Side-chain swaps in a nanobody designed against an SMI1/KNR4 family protein

The target is an SMI1/KNR4 family protein from Flavobacteriales.

Target sequence: MKIFFENYADDLQVETELPLEGSLSQAIEIFHNLPDYDGSYIGLMNQDGNTVQISKYDRFLFLVEIPVYQEQASYSVLFTYFQVMQLLEDLYKGFDPYNIKGLKFEQYLNQKATK

Starting nanobody binder, numbered sequentially rather than by an antibody scheme: EVQVVESGGGLVQPGGSLRLSCAASGFITGFRDAHVAWYRQAPGNQHERVAIILSTGTTYYRDSVKGRFTISRDNAKNTGYLQMNSLKSEDTAVYYCATKEPLGENGRVRIKYWGQGTQVTVSS

Modelled complex:
Amino acid sequence: MKIFFENYADDLQVETELPLEGSLSQAIEIFHNLPDYDGSYIGLMNQDGNTVQISKYDRFLFLVEIPVYQEQASYSVLFTYFQVMQLLEDLYKGFDPYNIKGLKFEQYLNQKATK
Amino acid sequence: EVQVVESGGGLVQPGGSLRLSCAASGFITGFRDAHVAWYRQAPGNQHERVAIILSTGTTYYRDSVKGRFTISRDNAKNTGYLQMNSLKSEDTAVYYCATKEPLGENGRVRIKYWGQGTQVTVSS
């Protein structure tokens, strides 16, 4: 698995365009160090180039998202801490991010210049 | 389609100032929901993030520019800015604006759109 992440509080990052190979323990450390509510996240990329990103949503929940860049869209779901920990383990065992339960597809309409 | 255009680069003496502008259009969610970042790349180096302003107005800076550079935004003009003061020769680079627009309605995940870059040269 390759890792990319943003930790704004510690000014630490690995750019999405240049992800680095990382172990499960490294992924967990980055996840545990995510600050509250500042847009910080961890991203994971499998060998097929499929990605999943995890950020804090609120005090108890995390936003799990799968970007679909070519369609300018994403899939998302809210997970608890323990659901994220299980997801991280499963991803390192070859679990496909698109099999995450509860994903909802979202695509913005092309009328954004007036928003 | 999203377009990002930088301007305001030039040649300046050490200790001088420049103000870079980042004009953006065609956003899926609108400019006010985007983060705006400035990157730079000097010859032979990888690009590096200089500053970012989040959609909330929160700012972060690379340590080497703190106190000298100020990032800002004007949502009414769909424009980001980088005020660069006390410029040093080591600030010489091509500066790129990047906008980070949310994907999906719940979106913390973002897609990055780059401009063409503007040259900043600091020399005597």

All structures and binding effects described here are computed predictions, not measurements.

The first candidate makes the swap Phe27→Met in the binder's CDR1, where the phenylalanine has no steady contact with the target. The swap is predicted to be harmless but no real help, and the starting design remains the current lead. Methionine finds no lasting partner either, which probably explains the indifference, although binder Val109 loses its packing against target Glu65.

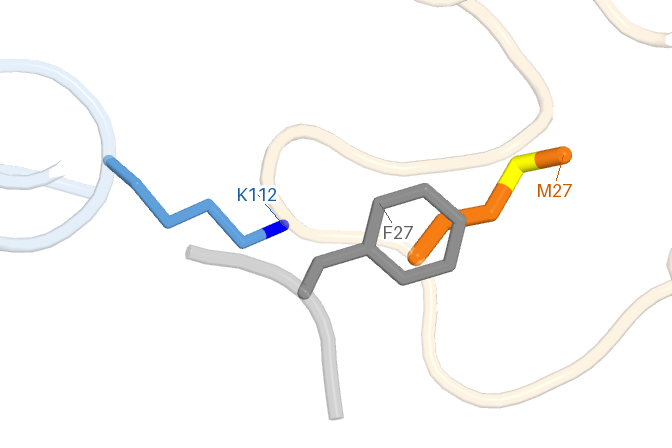
Phe27→Met is shown with target Lys112, the old side chain in gray, the new one in orange and the target residue in blue. In every panel, a dashed line is a polar contact in that particular model; some don't hold up in repeat predictions, and the text doesn't count them.

The next candidate combines Gly30→Asp + Gly104→Ala + Asn106→Ile. Gly30 in CDR1 has no stable target contact, while in CDR3 Gly104 grazes target Ser74, Glu106 and Tyr108, and Asn106 grazes target Leu63 and Glu106. The combination comes out behind in the prediction and is dropped. The binder can no longer be placed reliably on the target, so contacts cannot show which swap is responsible.

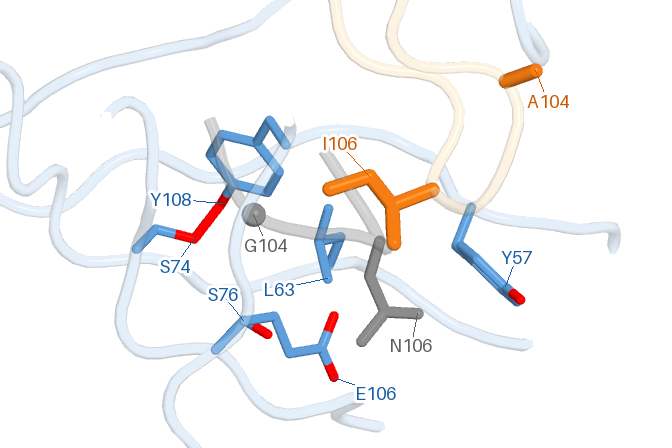
Asn106→Ile and Gly104→Ala are shown with target Tyr57, Leu63, Ser74, Ser76, Glu106 and Tyr108.

Tyr60→Asp replaces a CDR2 ring that rests against target Tyr8. The result is a predicted loss, and the tyrosine stays. No dependable bound structure emerges, but aspartate offers little nonpolar surface to an aromatic partner, and its charge may be unwelcome near target Asp11 and Asp38.

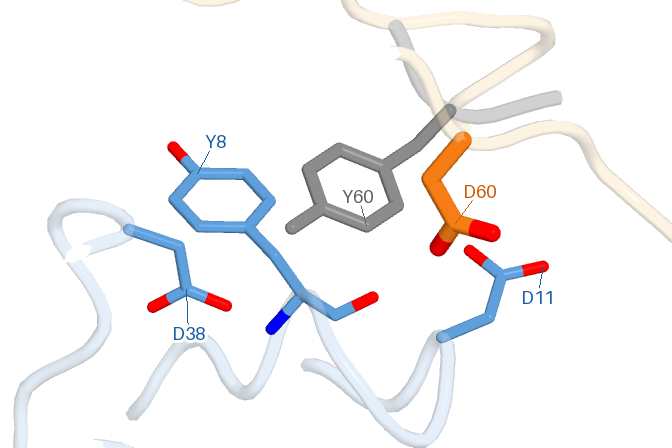
Tyr60→Asp is shown with target Tyr8, Asp11 and Asp38.

Gly26→Tyr + Tyr60→Trp + Arg110→Gly alters all three binding loops. Gly26 has no regular partner on the target, Tyr60 lies against target Tyr8, and Arg110 only brushes target Tyr69. This candidate is predicted to be harmful and is set aside. Its placement is uncertain. Tryptophan may be too bulky beside target Tyr8, or glycine may loosen CDR3, but the effects cannot be separated.

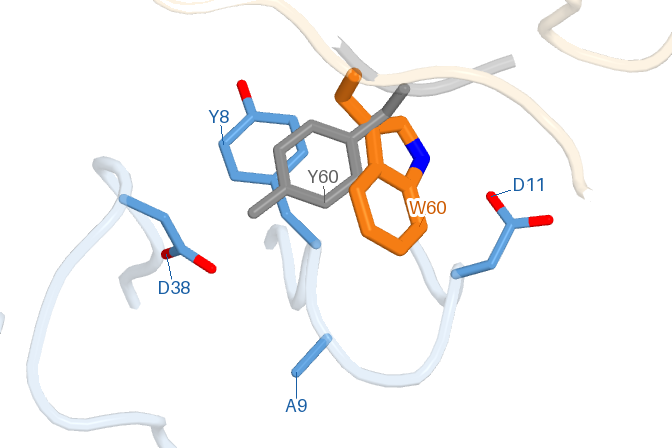
Tyr60→Trp is shown with target Tyr8, Ala9, Asp11 and Asp38.

Gly104→Thr adds a side chain where CDR3 only skims target Ser74, Glu106 and Tyr108. It brings a large predicted gain, and this candidate becomes the current lead. Thr104 sits against target Ala73 and Glu106 and makes a backbone hydrogen bond to target Tyr108. Binder Asn106 gains packing and a backbone hydrogen bond with target Glu106, and binder Val109 now reaches target Tyr69. Threonine probably fills space that glycine left empty, and its branched side chain may steady the surrounding loop. The earlier alanine here came with two other swaps, so it does not show whether a smaller side chain would serve.

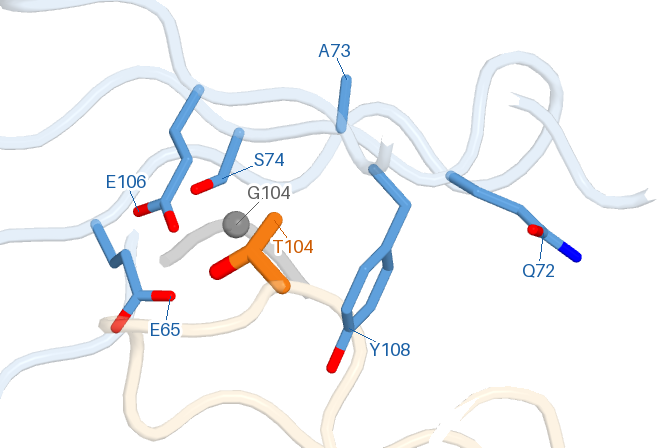
Gly104→Thr is shown with target Glu65, Gln72, Ala73, Ser74, Glu106 and Tyr108.

With Thr104 in place, the next candidate carries Leu54→Asn + Val109→Ser + Arg110→Val. Leu54 in CDR2 leans on target Tyr8, and Arg110 has marginal contact with target Tyr69. Val109 nestles among target Gln53, Glu65, Pro67 and Tyr69, with a backbone hydrogen bond to that glutamate. The set is predicted to be very damaging and is not kept. No trustworthy complex is obtained. Making two nonpolar contact residues polar is a plausible cause, though no single swap can be blamed.

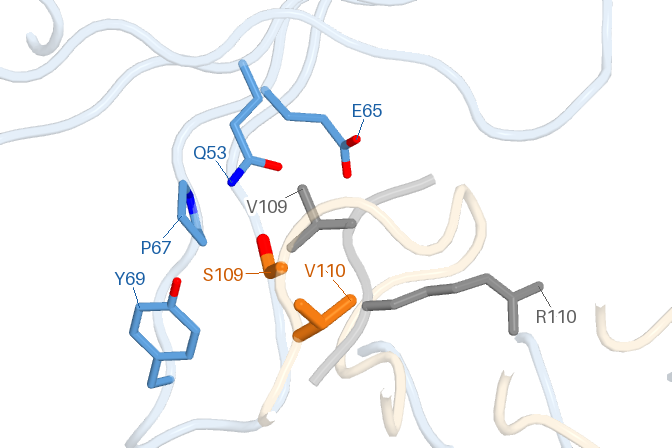
Val109→Ser and Arg110→Val are shown with target Gln53, Glu65, Pro67 and Tyr69.

Leu54→Val + Leu103→Phe + Val109→Ile reshapes three nonpolar side chains. In the current lead, Leu54 meets target Tyr8, Leu103 lies among target Pro67, Tyr69, Gln72 and Ala73, and Val109 contacts target Gln53, Glu65, Pro67 and Tyr69. The candidate comes out far behind in the prediction and is discarded. The binder shifts on the target: Val54 now meets target Asp38, Phe103 meets target Tyr108, and Ile109 has no steady partner. Binder Ile28 and Thr29 also lose target Tyr108, and binder Thr104 loses target Ala73. The shift suggests that these sites need a particular shape as well as nonpolar character.

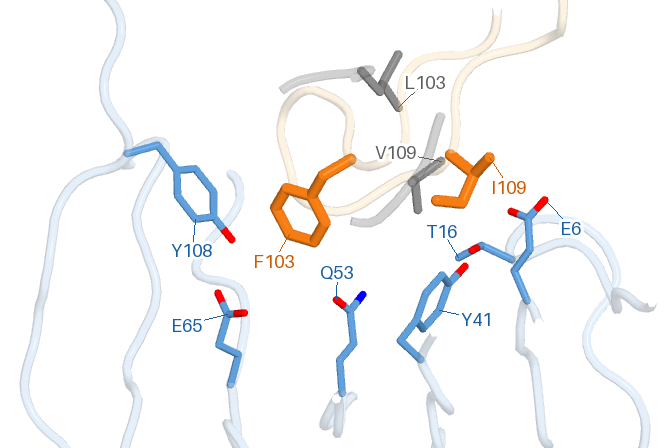
Leu103→Phe and Val109→Ile are shown with target Glu6, Thr16, Tyr41, Gln53, Glu65 and Tyr108, the old binder laid onto the new pose.

Ile28→Thr + Tyr60→Val + Arg108→Val follows. Ile28 lies against target Tyr108 and Tyr60 against target Tyr8. Binder Arg108 hydrogen-bonds to the backbone of target Lys56, rests on target Leu63 and makes a backbone hydrogen bond to target Glu65. Together the swaps are predicted to be advantageous, and all three pass into the current lead.

Thr28 now touches and hydrogen-bonds to target Gln72, and Val60 contacts target Asp11. Val108 keeps the backbone bond to target Glu65 while settling against target Gly39, Tyr41 and Ser55. Elsewhere, binder Asp33 gains a hydrogen bond to target Tyr108, and binder Asn106 loses its contacts with target Glu106. A compact valine may fit this surface better than a long, flexible arginine, and the threonine hydroxyl may also help, but the credit belongs to the set.

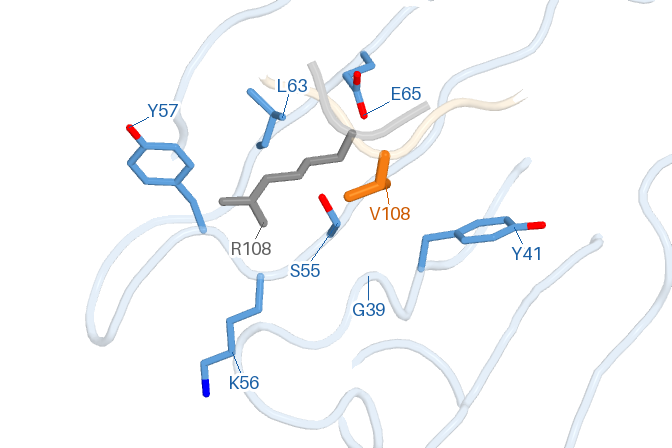
Arg108→Val is shown with target Gly39, Tyr41, Ser55, Lys56, Tyr57, Leu63 and Glu65.

Val109→Ile, now alone, adds one carbon to the side chain held among target Gln53, Glu65, Pro67 and Tyr69. A large predicted loss follows, and valine is retained. The variant has no reliable bound position. Since the candidate containing serine here also fell far behind, the site may be a snug one that suits both the size and the nonpolar surface of valine.

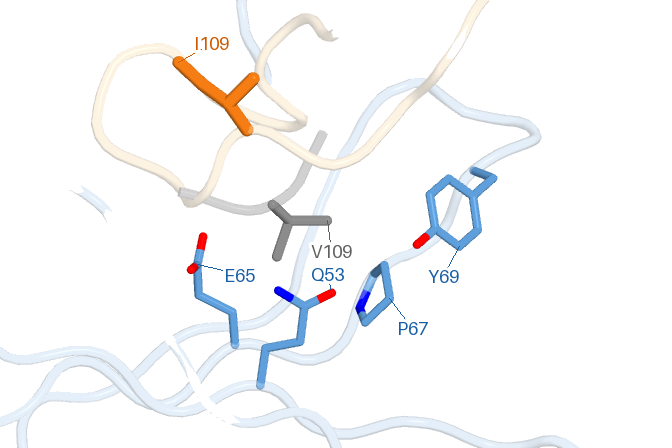
Val109→Ile is shown with target Gln53, Glu65, Pro67 and Tyr69, the variant laid onto the earlier design's pose.

Thr29→Ser removes a methyl group from a CDR1 residue that rests on target Tyr108. The swap is predicted to be very harmful and is not adopted. The complex is too uncertain to show new contacts. Because serine keeps the hydroxyl, the methyl group is probably what matters, either by touching the aromatic ring or by shaping the loop.

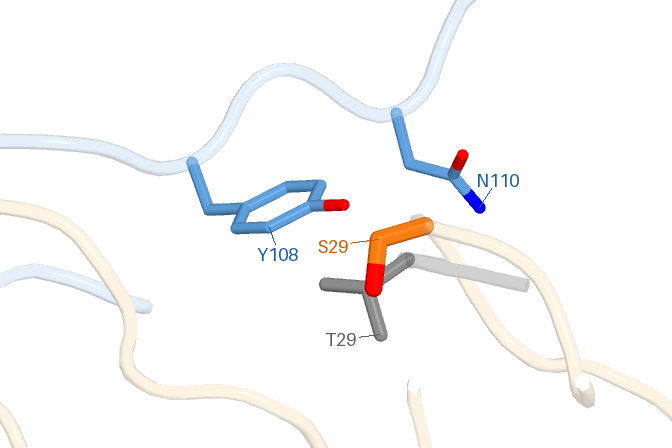
Thr29→Ser is shown with target Tyr108 and Asn110, the variant overlaid on the earlier design's pose.

Leu103→Phe, by itself, changes the CDR3 residue seated against target Pro67, Tyr69, Gln72 and Ala73. In the prediction it falls far behind the current lead, which keeps its leucine. No binding arrangement is modelled with confidence. The larger, rigid ring probably cannot follow a surface that accommodates the branched tip of leucine.

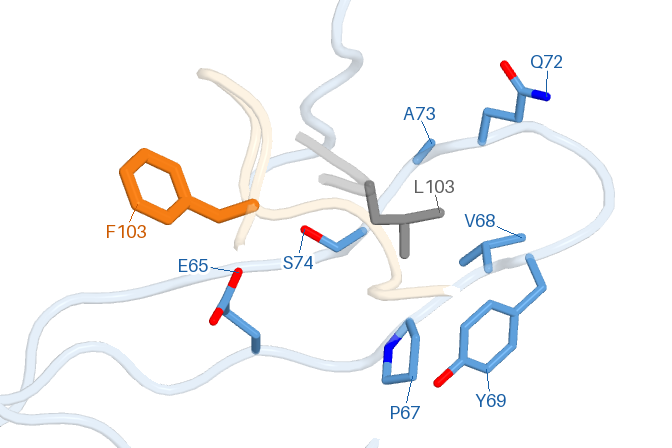
Leu103→Phe is shown on the earlier design's pose, with target residues including Pro67, Tyr69, Gln72 and Ala73.

Lys112→Tyr replaces the binder's CDR3 lysine that forms salt bridges with target Glu15 and Glu17. The predicted loss is large, and the swap is rejected. Where the variant would sit is unclear, but a neutral tyrosine cannot form either salt bridge, so the missing positive charge is the likely cause.

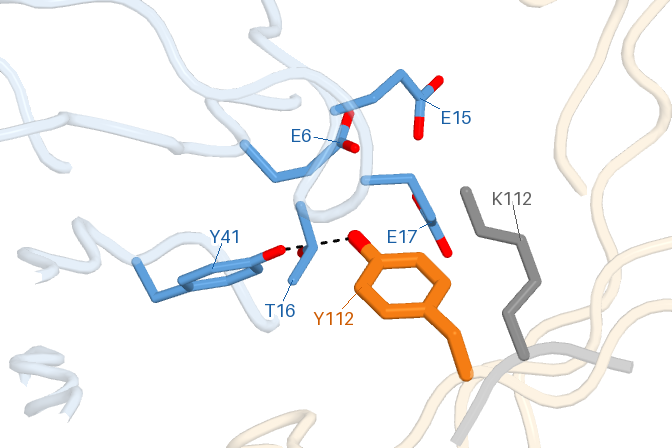
Binder Lys112→Tyr is shown with target Glu6, Glu15, Thr16, Glu17 and Tyr41.

Another candidate joins His35→Phe + Ile52→Asn + Arg110→Val. His35 just reaches target Tyr8, Ile52 lies against the same residue, and Arg110 brushes target Tyr69. The combination is predicted to be strongly damaging, leaving the current lead unchanged. It yields no credible bound structure. A polar asparagine may spoil the nonpolar contact with target Tyr8, although the other two swaps could also contribute.

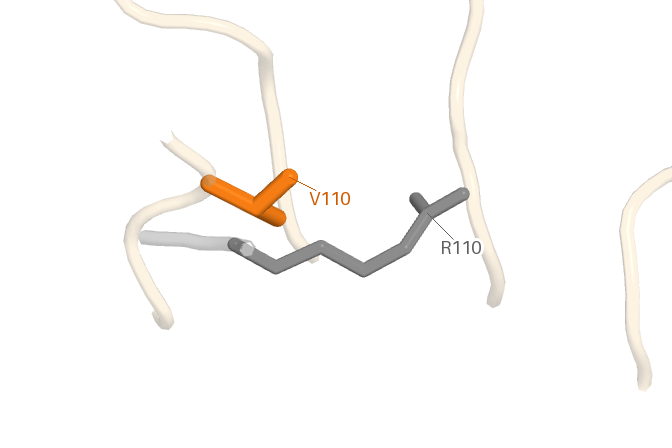
Arg110→Val is shown on the earlier design's pose, with no target residue close enough to be drawn.

Leu54→Ile moves the branch point of a side chain that contacts target Tyr8, without changing its size. This candidate comes out far behind in the prediction and is dropped. Its contacts cannot be assigned, so they do not explain so large an effect. Branching next to the backbone may change how the residue meets the ring or how CDR2 folds.

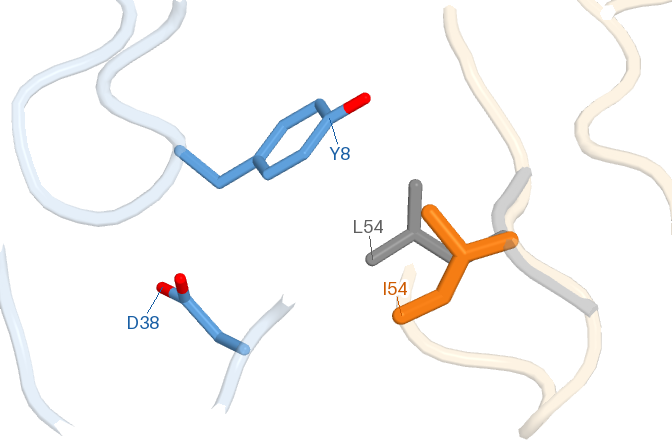
Leu54→Ile is shown with target Tyr8 and Asp38, the variant laid onto the earlier design's pose.

Pro102→Arg + Gly107→Ala + Lys112→Leu lies entirely within CDR3. Pro102 rests against target Tyr108, Gly107 lightly touches target Leu63 and Glu65, and Lys112 pairs with target Glu15 and Glu17. The outcome is a large predicted loss, and none of the swaps is kept. The binder's position is unresolved. Removal of the lysine's charge could be enough, as the tyrosine swap suggests, but losing the proline may also unsettle the loop.

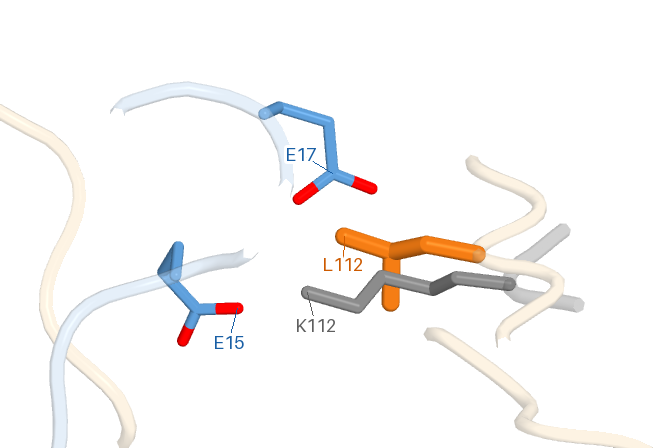
Binder Lys112→Leu is shown with target Glu15 and Glu17, the variant overlaid on the earlier design's pose.

Leu54→Val, on its own, shortens the CDR2 side chain that leans on target Tyr8. It is predicted to be highly damaging, so leucine stays. There is no dependable complex to inspect. Valine and isoleucine both branch next to the backbone and both fare badly here, which suggests that leucine's shape matters beyond its nonpolar character.

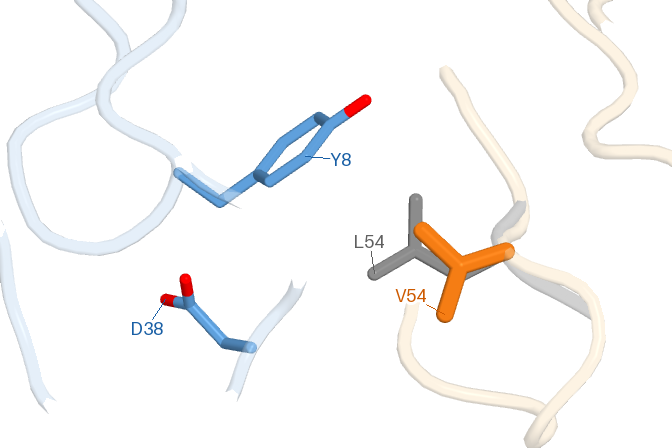
Leu54→Val is shown on the earlier design's pose, with target Tyr8 and Asp38.

Gly107→Ser places a small polar side chain where CDR3 grazes target Leu63 and Glu65. The swap is predicted to be helpful and joins the current lead. Ser107 hydrogen-bonds to target Glu65, and binder Thr104 gains a hydrogen bond to target Glu106. Binder Thr28 transfers its packing from target Gln72 to target Tyr108. On the other hand, binder Asp33 loses its bond to target Tyr108, binder Ile111 leaves target Tyr69, and binder Glu105 comes close to the like charge of target Glu106. The new hydrogen bonds probably outweigh these costs, a hydroxyl being a good donor to a nearby carboxylate.

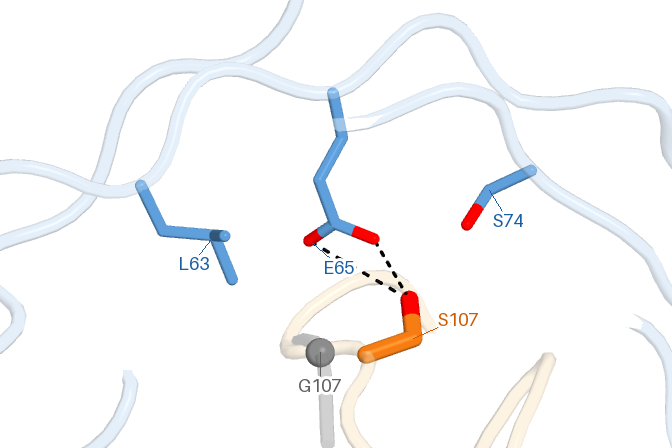
Gly107→Ser is shown with target Leu63, Glu65 and Ser74.

This last candidate is the best design overall, carrying Ile28→Thr + Tyr60→Val + Gly104→Thr + Gly107→Ser + Arg108→Val. It comes out far ahead of the starting design in the prediction, and its interface is modelled with confidence.

Final sequence: EVQVVESGGGLVQPGGSLRLSCAASGFTTGFRDAHVAWYRQAPGNQHERVAIILSTGTTVYRDSVKGRFTISRDNAKNTGYLQMNSLKSEDTAVYYCATKEPLTENSVVRIKYWGQGTQVTVSS

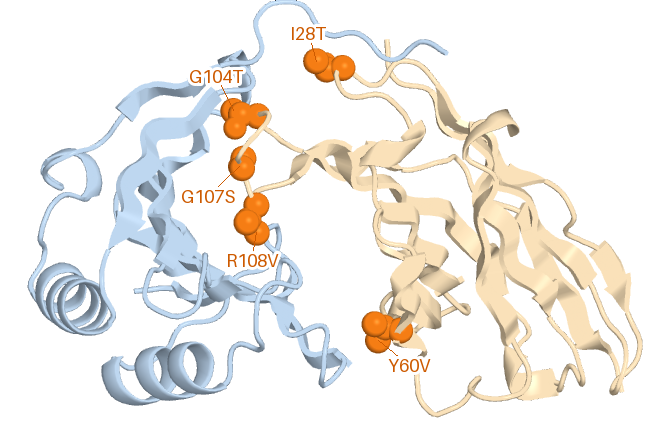
The whole final complex is shown with the target in pale blue, the binder in pale orange and the side chains that differ from the start as orange spheres.

Against this target, the predictions favor a closely fitted CDR3 with aliphatic side chains of particular sizes. Binder Leu103 and Val109 share the surface around target Pro67 and Tyr69, while binder Val108, introduced as part of a set, covers target Gly39, Tyr41 and Ser55. Small hydroxyl-bearing residues are favored at two positions where glycine only skimmed the surface: Thr104 beside target Ala73 and Glu106, and Ser107 beside target Glu65. In the other loops, the preference is for Thr29 against target Tyr108 and Leu54 against target Tyr8. Binder Ile52 and Val60 add nonpolar contact with target Tyr8, and binder Thr28 hydrogen-bonds to target Gln72, though their individual contributions are not isolated.

The predictions also favor positive charge facing the target's acidic residues, most clearly binder Lys112 opposite target Glu15 and Glu17. In the final model, binder Arg49 pairs with target Glu6 and Asp11, binder Lys100 pairs with target Glu6, and binder Tyr39 hydrogen-bonds to target Glu15, although no candidate varies these three. The binder changes that the predictions disfavor are extra bulk at 103 or 109, a neutral residue at 112, aspartate at 60, serine at 29, and isoleucine or valine at 54. Several of these look conservative, yet at an established contact even one methyl group added, removed or moved can bring a large predicted loss in binding.